The target was a PqqD family protein from Paenibacillus.

Target sequence: MLSNVVYSKNISWTLLSDSMFVFDEITNKMYLFKGLSRDFWLLIQNNSNISDVIKKLAETNNVEYTFMENKVVQITNKLVKKNLLIWS

Starting nanobody (VHH), with residues numbered sequentially along each chain: QVQLQESGGGLVQAGGSLRLSCAASGGTSGIYLMAWFRQAPGKAREFAAGISVRSGSTDYEDSVKGRFTISRDNAKNTMYLQMNSLKPEDTAVYYCAANKIRNYLALGRERLYWYWGKGTQVTVSS

In silico complex, binder last:
């Protein structure tokens, strides 16, 4: 049951070294993304379809699709719950 | 979908020059970063040069600085790599790559590039 996501409108982010800082302009909360969460967030800009991003991440990390799917679904649900991503 | 086509590769003697081209077509709206990656025989693919579509800012791998110049013609959606003072160690398949990630620090990060050309061979003989 995977679909597309888009960034929430009041979210800004910047990549600094290996870390990505994501800022919510409404709540004034800042989040630190590393590793898979950082790559997932950035790759959405290329393709908003989660299944396609999972496939890319699985290939680049040399792991099974279903293993990566489990991780990315958990990340996506957390980010949507925090209102950083929106289902579209 | 975005399609990338490299051209301009070939055989050249050491000290010579080549100019590679990468034409982008298809859904090119939103491409933010473009880059050349190269893969020498038996080695991993590595970043050579990259350019930001919007600002024109560039970056180069240390081994090619001063010898390679990346540029882009925005009207033609074409990126170029001018390679001067070529050395045998520059022998590689050169790949054009692009992504839509709006962050310049992604420029050299191979894993973040979504769109790739098939590559063009550059062979530098001594």
């Amino acid at each position: 049951m995977l679909s597309n996501v888009v960034y929430s409108k009041n979210i800004s982010w910047t990549l600094l070294s290996d870390s990505m800082f994501v800022f919510d302009e409404i709540t004034n909360k800042m989040y630190l993304f590393k590793g898979l969460s950082r790559d997932f967030w950035l790759l959405i800009q290329n393709n908003s379809n989660i299944s396609d991003v999972i496939k890319k991440l699985a290939e680049t990390n040399n792991v099974e699709y279903t293993f990566m799917e489990n991780k990315v679904v958990q990340i996506t649900n957390k980010l949507v719950k925090k209102n950083l991503l929106i289902w579209s | 979908q975005v399609q990338l086509q490299e051209s301009g590769g070939g055989l050249v003697q050491a000290g010579g020059s080549l100019r590679l081209s990468c034409a982008a077509s298809g859904g090119t709206s939103g491409i933010y970063l473009m880059a050349w990656f190269r893969q020498a025989p038996g080695k991993a693919r590595e970043f050579a040069a990259g350019i930001s579509v919007r600002s024109g800012s560039t970056d180069y791998e240390d081994s090619v600085k001063g010898r390679f110049t990346i540029s882009r013609d925005n009207a033609k959606n074409t990126m170029y790599l001018q390679m001067n003072s070529l050395k045998p160690e520059d022998t590689a398949v050169y790949y054009c790559a692009a992504n839509k990630i709006r962050n310049y620090l992604a420029l050299g990060r191979e894993r973040l590039y979504w769109y790739w050309g098939k590559g063009t061979q550059v062979t530098v003989s001594s």

All structures and binding effects described here were predicted from computer models, and none was measured.

## Step 1: N103S and Y115F

Two CDR3 substitutions, N103S and Y115F, together gave a predicted improvement in affinity over the starting nanobody, and the variant became the parent sequence. Binder Asn103 had grazed Thr14 and Leu15 of the target, whereas the smaller serine grazed only Leu15. Phe115, like the tyrosine before it, lay just within reach of target Asn46, and binder Leu112 ceased to pack against target Asp39. These contacts did not explain the gain, which could not be assigned to either substitution.

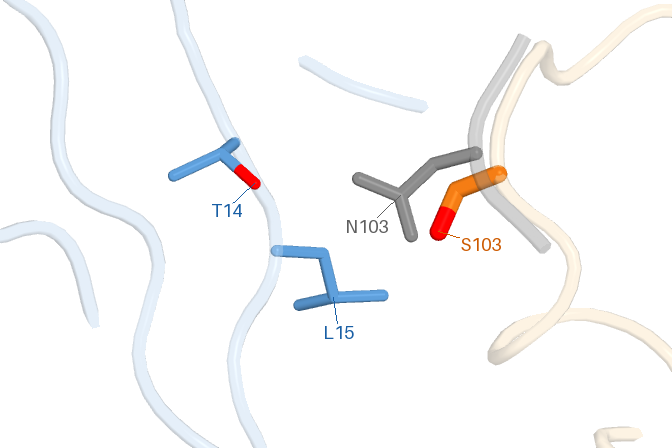
N103S beside target Thr14 and Leu15, with the old side chain in gray, the new one in orange and target residues in blue. These views use one predicted model apiece and draw its polar contacts as dashes; a bond that most other predictions lack is treated as absent in the text.

## Step 2: I101L

The I101L variant, set against the parent sequence, was predicted to be a much weaker binder. Ile101, in CDR3, had rested against the target's helical residues Leu42 and Gln45, but with leucine the nanobody could not be placed reliably. Since these side chains are equal in size and similarly hydrophobic, the site probably depended on the shape of the β-branched isoleucine.

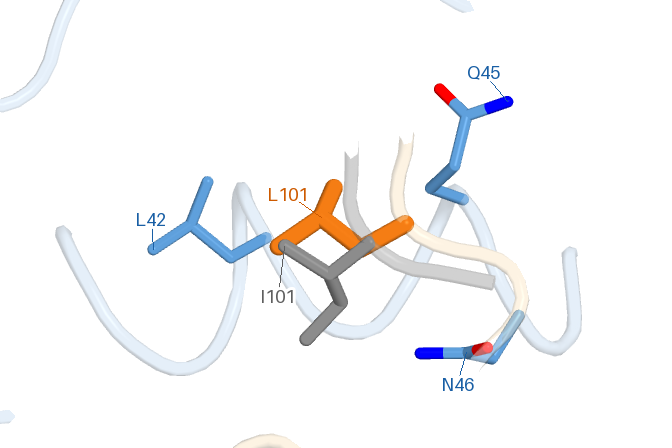
I101L with target Leu42, Gln45 and Asn46.

## Step 3: L112R and W114Q

With L112R and W114Q in CDR3, the variant was expected to bind far more weakly than the parent sequence. Binder Leu112 had lain against target Leu42 and Leu43, its backbone hydrogen-bonded to Asn46, while Trp114 had covered target Leu43, Asn46, Asn47, Asp52, Val53 and Lys56. No credible complex emerged for the variant. Charged and polar replacements plausibly left this partly hydrophobic surface poorly covered, although their separate effects were unknown.

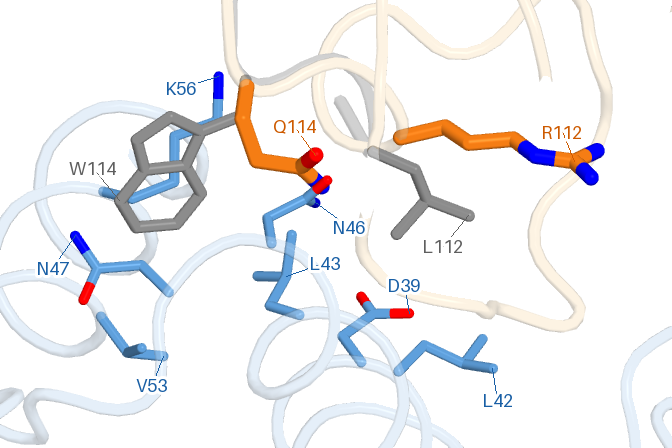
L112R and W114Q, overlaid on the earlier pose, with target residues including Leu42, Leu43 and Val53.

## Step 4: K100L and S103K

The pair K100L and S103K appeared, in the models, to compromise binding severely, leaving the orientation of the nanobody uncertain. Binder Lys100 had packed against target Asn46 and hydrogen-bonded to it through the backbone, and Ser103 had brushed target Leu15. Leucine could in principle have kept a backbone bond, so an altered loop conformation or crowding by the long Lys103 may have been responsible.

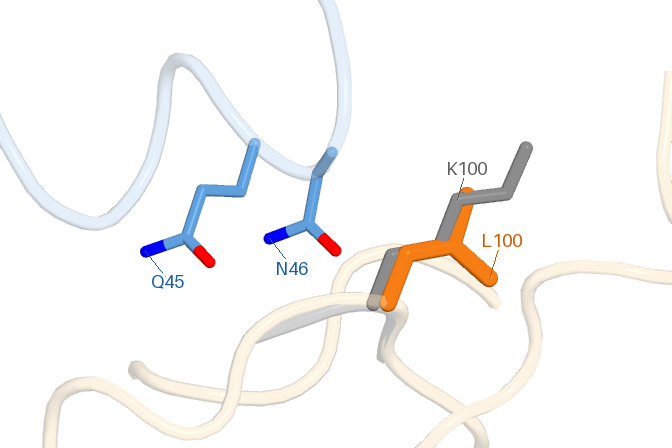
K100L, overlaid on the earlier pose, with target Gln45 and Asn46.

## Step 5: N99E and R109K

Carrying N99E and R109K in CDR3, the nanobody was predicted to bind much worse than the parent sequence. Binder Asn99 had only skimmed target Asn46. Arg109 had formed a salt bridge with target Asp18 and a hydrogen bond to the Ser17 backbone, while lying near the similarly charged Arg38. Lysine preserved the positive charge and glutamate added a negative one near the interface, but without a dependable model of the complex neither could be singled out.

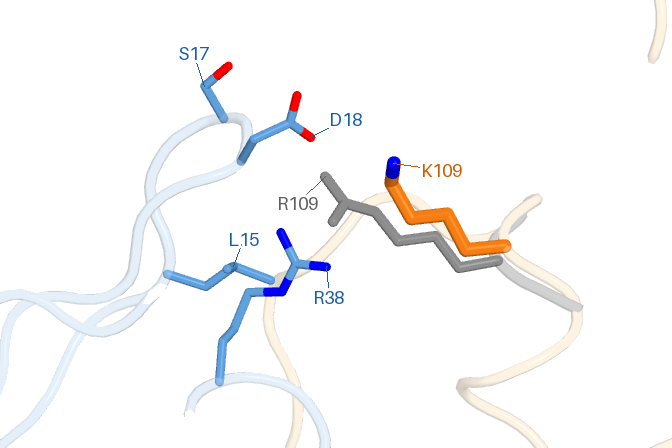
R109K, overlaid on the earlier pose, with target Leu15, Ser17, Asp18 and Arg38.

## Step 6: N99F

For N99F alone, the computed affinity declined sharply from that of the parent sequence, and no binding mode was established. Although binder Asn99 had made only marginal contact with target Asn46, it was evidently not free to vary. A bulky aromatic ring may have fitted poorly beside this polar residue or distorted the base of CDR3.

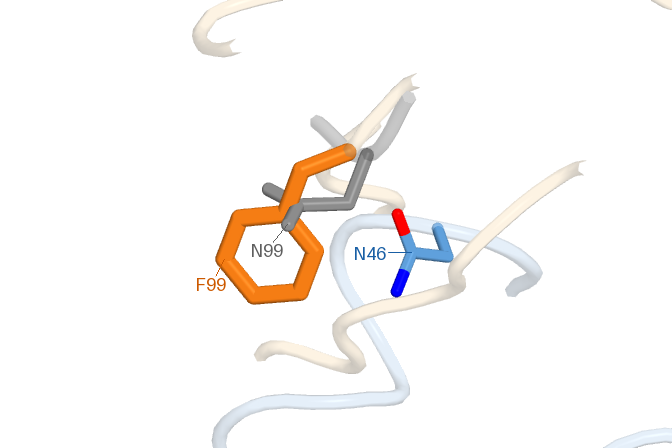
N99F, overlaid on the earlier pose, with target Asn46.

## Step 7: R111K

The R111K variant was modelled as a roughly equivalent binder, and the parent sequence was retained. In CDR3, Arg111 had formed a salt bridge with target Asp39, packed against Thr60 and hydrogen-bonded to Asn61. Lysine kept the salt bridge and the packing, lost the hydrogen bond and approached the positively charged target Arg38. A long cationic side chain reaching Asp39 thus seemed to matter more than the bond to Asn61.

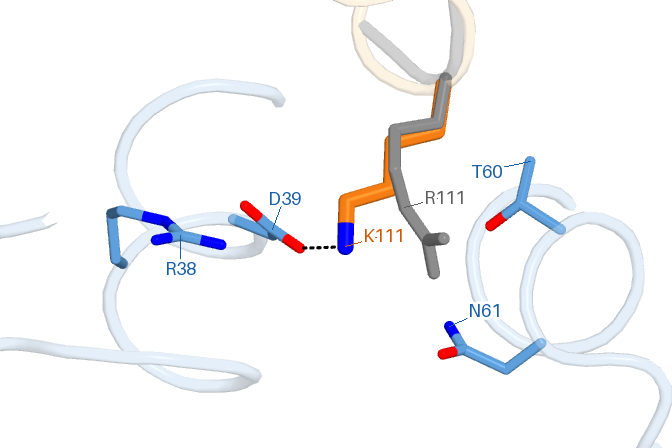
R111K with target Arg38, Asp39, Thr60 and Asn61.

## Step 8: K100I, R111H and W114M

When K100I, R111H and W114M were combined, the variant was predicted to bind far more weakly than the parent sequence and had no well-defined position on the target. All the replaced residues had been engaged, Lys100 with target Asn46, Arg111 with Asp39, and Trp114 with the surface around Leu43 and Val53. Histidine is shorter than arginine and mostly uncharged, and methionine lacks the broad face of an indole, so several losses may have coincided.

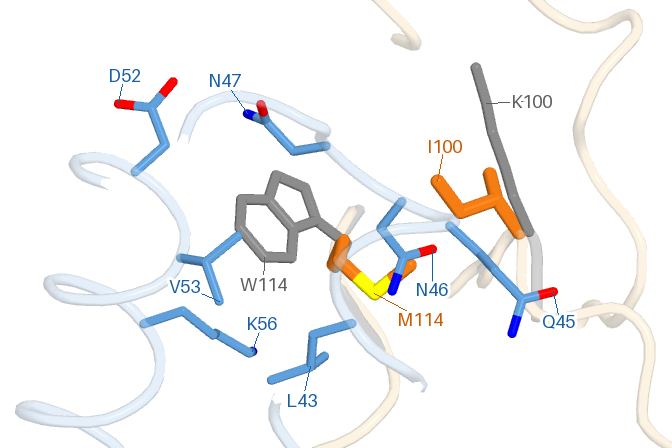
K100I and W114M, overlaid on the earlier pose, with target residues including Leu43, Asn46 and Val53.

## Step 9: L105G

According to the calculations, L105G boosted binding, and this variant became the parent sequence. Leu105, in CDR3, had packed against Leu15 on a target strand, which the glycine scarcely reached. Meanwhile, binder Leu112 regained its packing against target Asp39. Removing the side chain, or freeing the backbone, may have allowed the loop to settle better elsewhere, outweighing the lost hydrophobic contact.

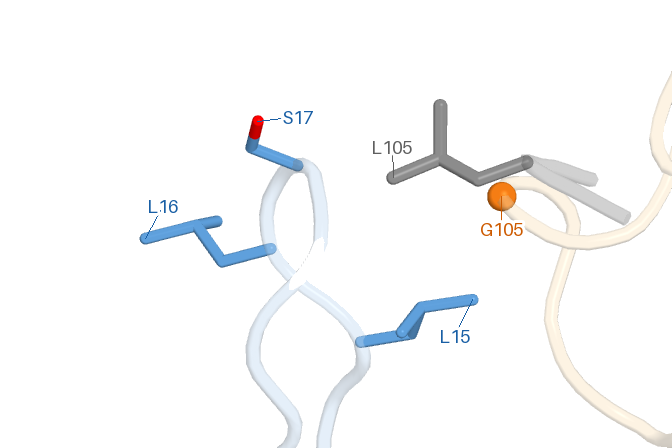
L105G with target Leu15, Leu16 and Ser17.

## Step 10: K100Y and I101Q

Carrying K100Y and I101Q, the nanobody was expected to bind much worse than the parent sequence, and its placement became unreliable. The backbone of binder Lys100 had bonded to target Asn46, and Ile101 had covered Leu42 and Gln45. A polar glutamine against Leu42 was a plausible cause, given the sensitivity of position 101 in step 2, but the bulky tyrosine could also have contributed.

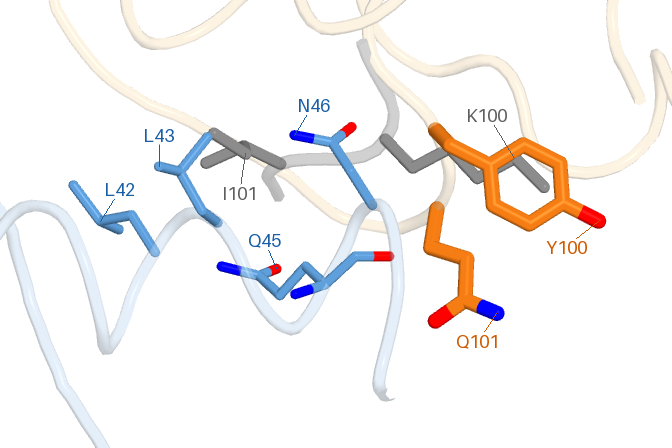
K100Y and I101Q, overlaid on the earlier pose, with target Leu42, Leu43, Gln45 and Asn46.

## Step 11: G105V and A106V

Introducing G105V and A106V produced a large decline in predicted affinity from the parent sequence. Binder Gly105 and Ala106 had both lightly touched target Leu15, whereas neither valine made a persistent contact. The backbone hydrogen bond from binder Leu112 to target Asn46 was also lost. Adjacent β-branched residues restrict the backbone and may have denied CDR3 its preferred conformation.

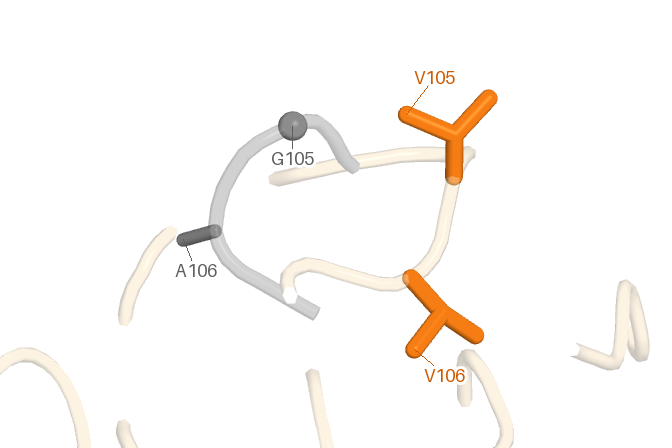
G105V and A106V, with the earlier binder overlaid on the new pose.

## Step 12: G105M, R111K and L112K

The variant with G105M, R111K and L112K was computed to be a far weaker binder than the parent sequence and yielded no trustworthy complex. Because R111K had been neutral in step 7, the other substitutions were the likelier causes. Methionine restored bulk where glycine had been favored, near target Leu15, and lysine introduced a charge where binder Leu112 had packed against target Asp39, Leu42 and Leu43.

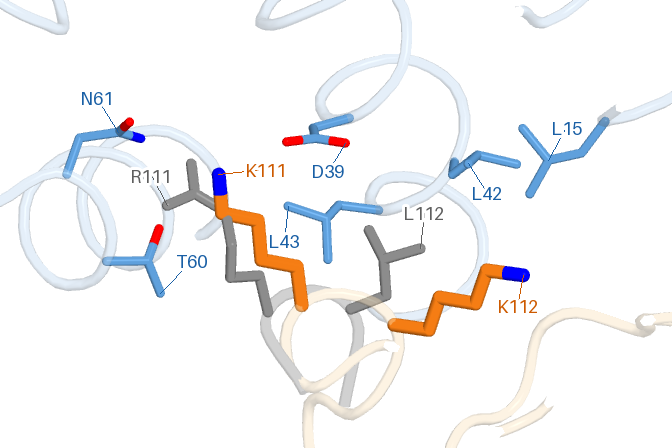
R111K and L112K, overlaid on the earlier pose, with target residues including Asp39, Leu42, Leu43 and Thr60.

## Step 13: Y32N, N99T and R109I

With Y32N in CDR1 and N99T and R109I in CDR3, the variant was predicted to bind more tightly than the parent sequence, which it replaced. Binder position 32 had no lasting target contact before or after. Thr99 formed a hydrogen bond to target Asn46, which asparagine had merely grazed, and binder Lys100 regained packing there. Ile109 made no stable contact, giving up the bonds to target Ser17 and Asp18 but also removing a positive charge near Arg38.

Elsewhere, binder Arg111 gained packing against target Asp39, moved near Arg38 and lost its bond to Asn61, while the Leu112 backbone lost its bond to Asn46. The new Thr99 bond and relief of repulsion at position 109 were both possible explanations, but neither was tested alone.

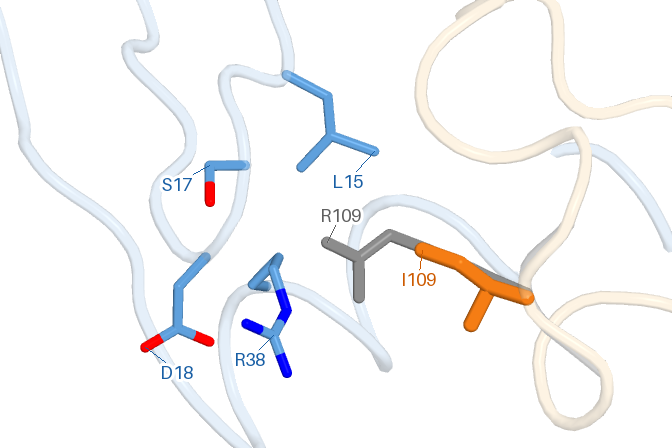
R109I with target Leu15, Ser17, Asp18 and Arg38.

## Step 14: R102Y

In the predictions, R102Y weakened binding greatly. The backbone of Arg102, in CDR3, had hydrogen-bonded to target Gln45, whereas Tyr102 held no consistent contact and the nanobody shifted on the target. Because the lost bond belonged to the backbone, the side chain probably acted indirectly, perhaps through the conformation of the loop.

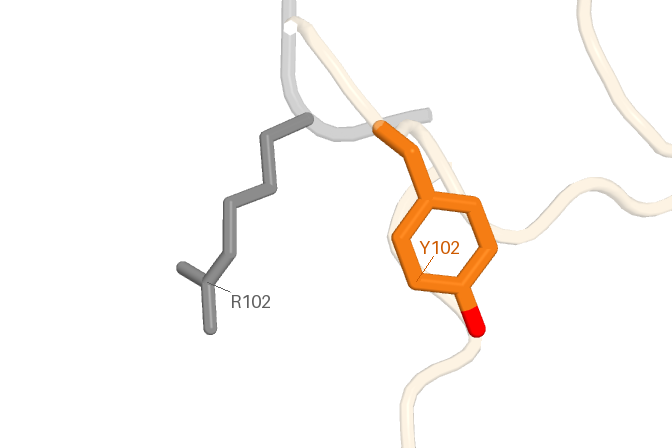
R102Y, with the earlier binder overlaid on the new pose.

## Step 15: I101N and S103D

Carrying I101N and S103D, the nanobody was modelled as binding much worse than the parent sequence. Binder Asn101 still packed against target Leu42 and added hydrogen bonds to its backbone and to Asn46, but no longer packed against Gln45. Asp103, like the serine, lay against target Leu15. Binder Lys100 gained packing and a backbone bond with target Gln45, Arg102 reached Trp13, and Leu112 lost its packing against Asp39. The added contacts may not have repaid the cost of stripping water from an amide and a carboxylate beside leucines.

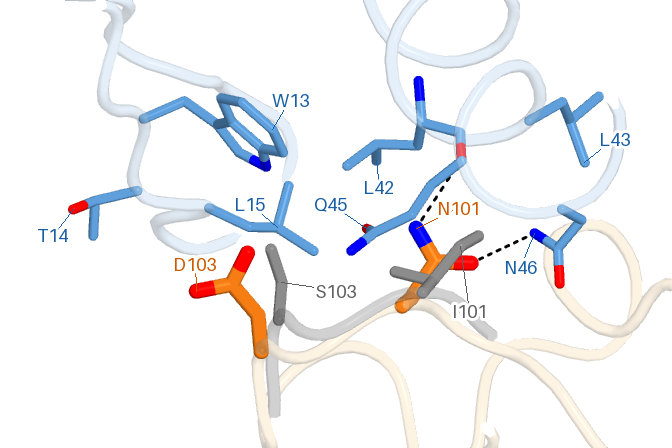
I101N and S103D with target residues including Leu15, Leu42, Gln45 and Asn46.

## Step 16: S103D

Tested alone, S103D brought a steep decline in predicted affinity from the parent sequence. Binder Ser103 had packed against target Leu15, but the aspartate kept no regular contact and the nanobody adopted a different pose. A negative charge therefore seemed ill suited to this hydrophobic neighbor, and might by itself have accounted for the result of step 15.

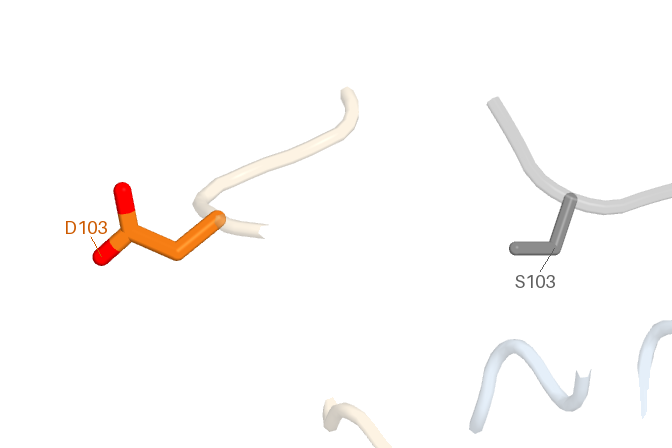
S103D, with the earlier binder overlaid on the new pose.

## Step 17: I101L, S103F and G105V

The variant combining I101L, S103F and G105V, compared with the parent sequence, was predicted to be a much weaker binder and could not be positioned with any certainty. I101L, facing target Leu42 and Gln45, had already been damaging alone in step 2. Phenylalanine and valine also enlarged the binder's small residues beside target Leu15, but their own effects could not be separated.

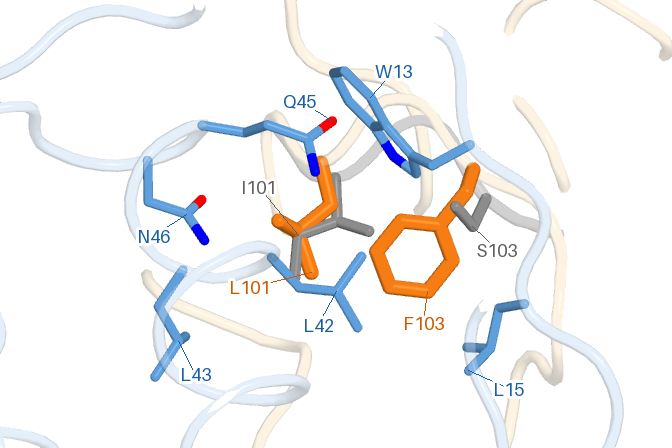
I101L and S103F, overlaid on the earlier pose, with target residues including Trp13, Leu15, Leu42 and Gln45.

## The resulting design

The best design was that of step 13, carrying Y32N, N99T, N103S, L105G, R109I and Y115F. It was predicted to bind far better than the starting nanobody, through a confidently modelled interface formed by CDR3.

Final sequence: QVQLQESGGGLVQAGGSLRLSCAASGGTSGINLMAWFRQAPGKAREFAAGISVRSGSTDYEDSVKGRFTISRDNAKNTMYLQMNSLKPEDTAVYYCAATKIRSYGALGIERLYWFWGKGTQVTVSS

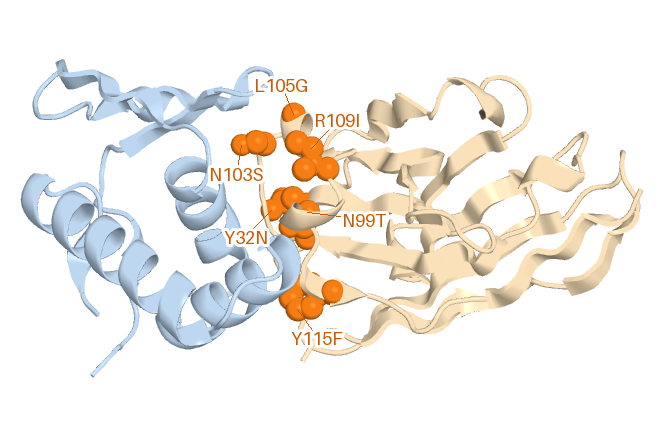
The whole final complex, with the target in pale blue, the binder in pale orange and side chains that differ from the start as orange spheres.

The predictions favored a binder that covered the target's helical surface around Leu42, Leu43 and Val53 with Ile101, Leu112 and Trp114. Even leucine was a poor replacement at 101, while the evidence for 112 and 114 came only from combined substitutions. Around this core, the backbones of binder Lys100, Arg102 and Tyr113 bonded to target Asn46, Gln45 and Lys56, respectively, and changes involving 100 or 102 fared badly. Position 111 suited arginine or lysine, paired with target Asp39, whereas the salt bridge from position 109 to target Asp18 was dispensable.

Small residues were favored at the margins, with a hydrogen-bonding threonine at binder position 99 beside target Asn46, and serine at 103 and glycine at 105 near target Leu15. The models argued against an aromatic ring at 99 or 102, a negative charge at 103, added bulk at 105 and 106, and polar or charged replacements in the hydrophobic core.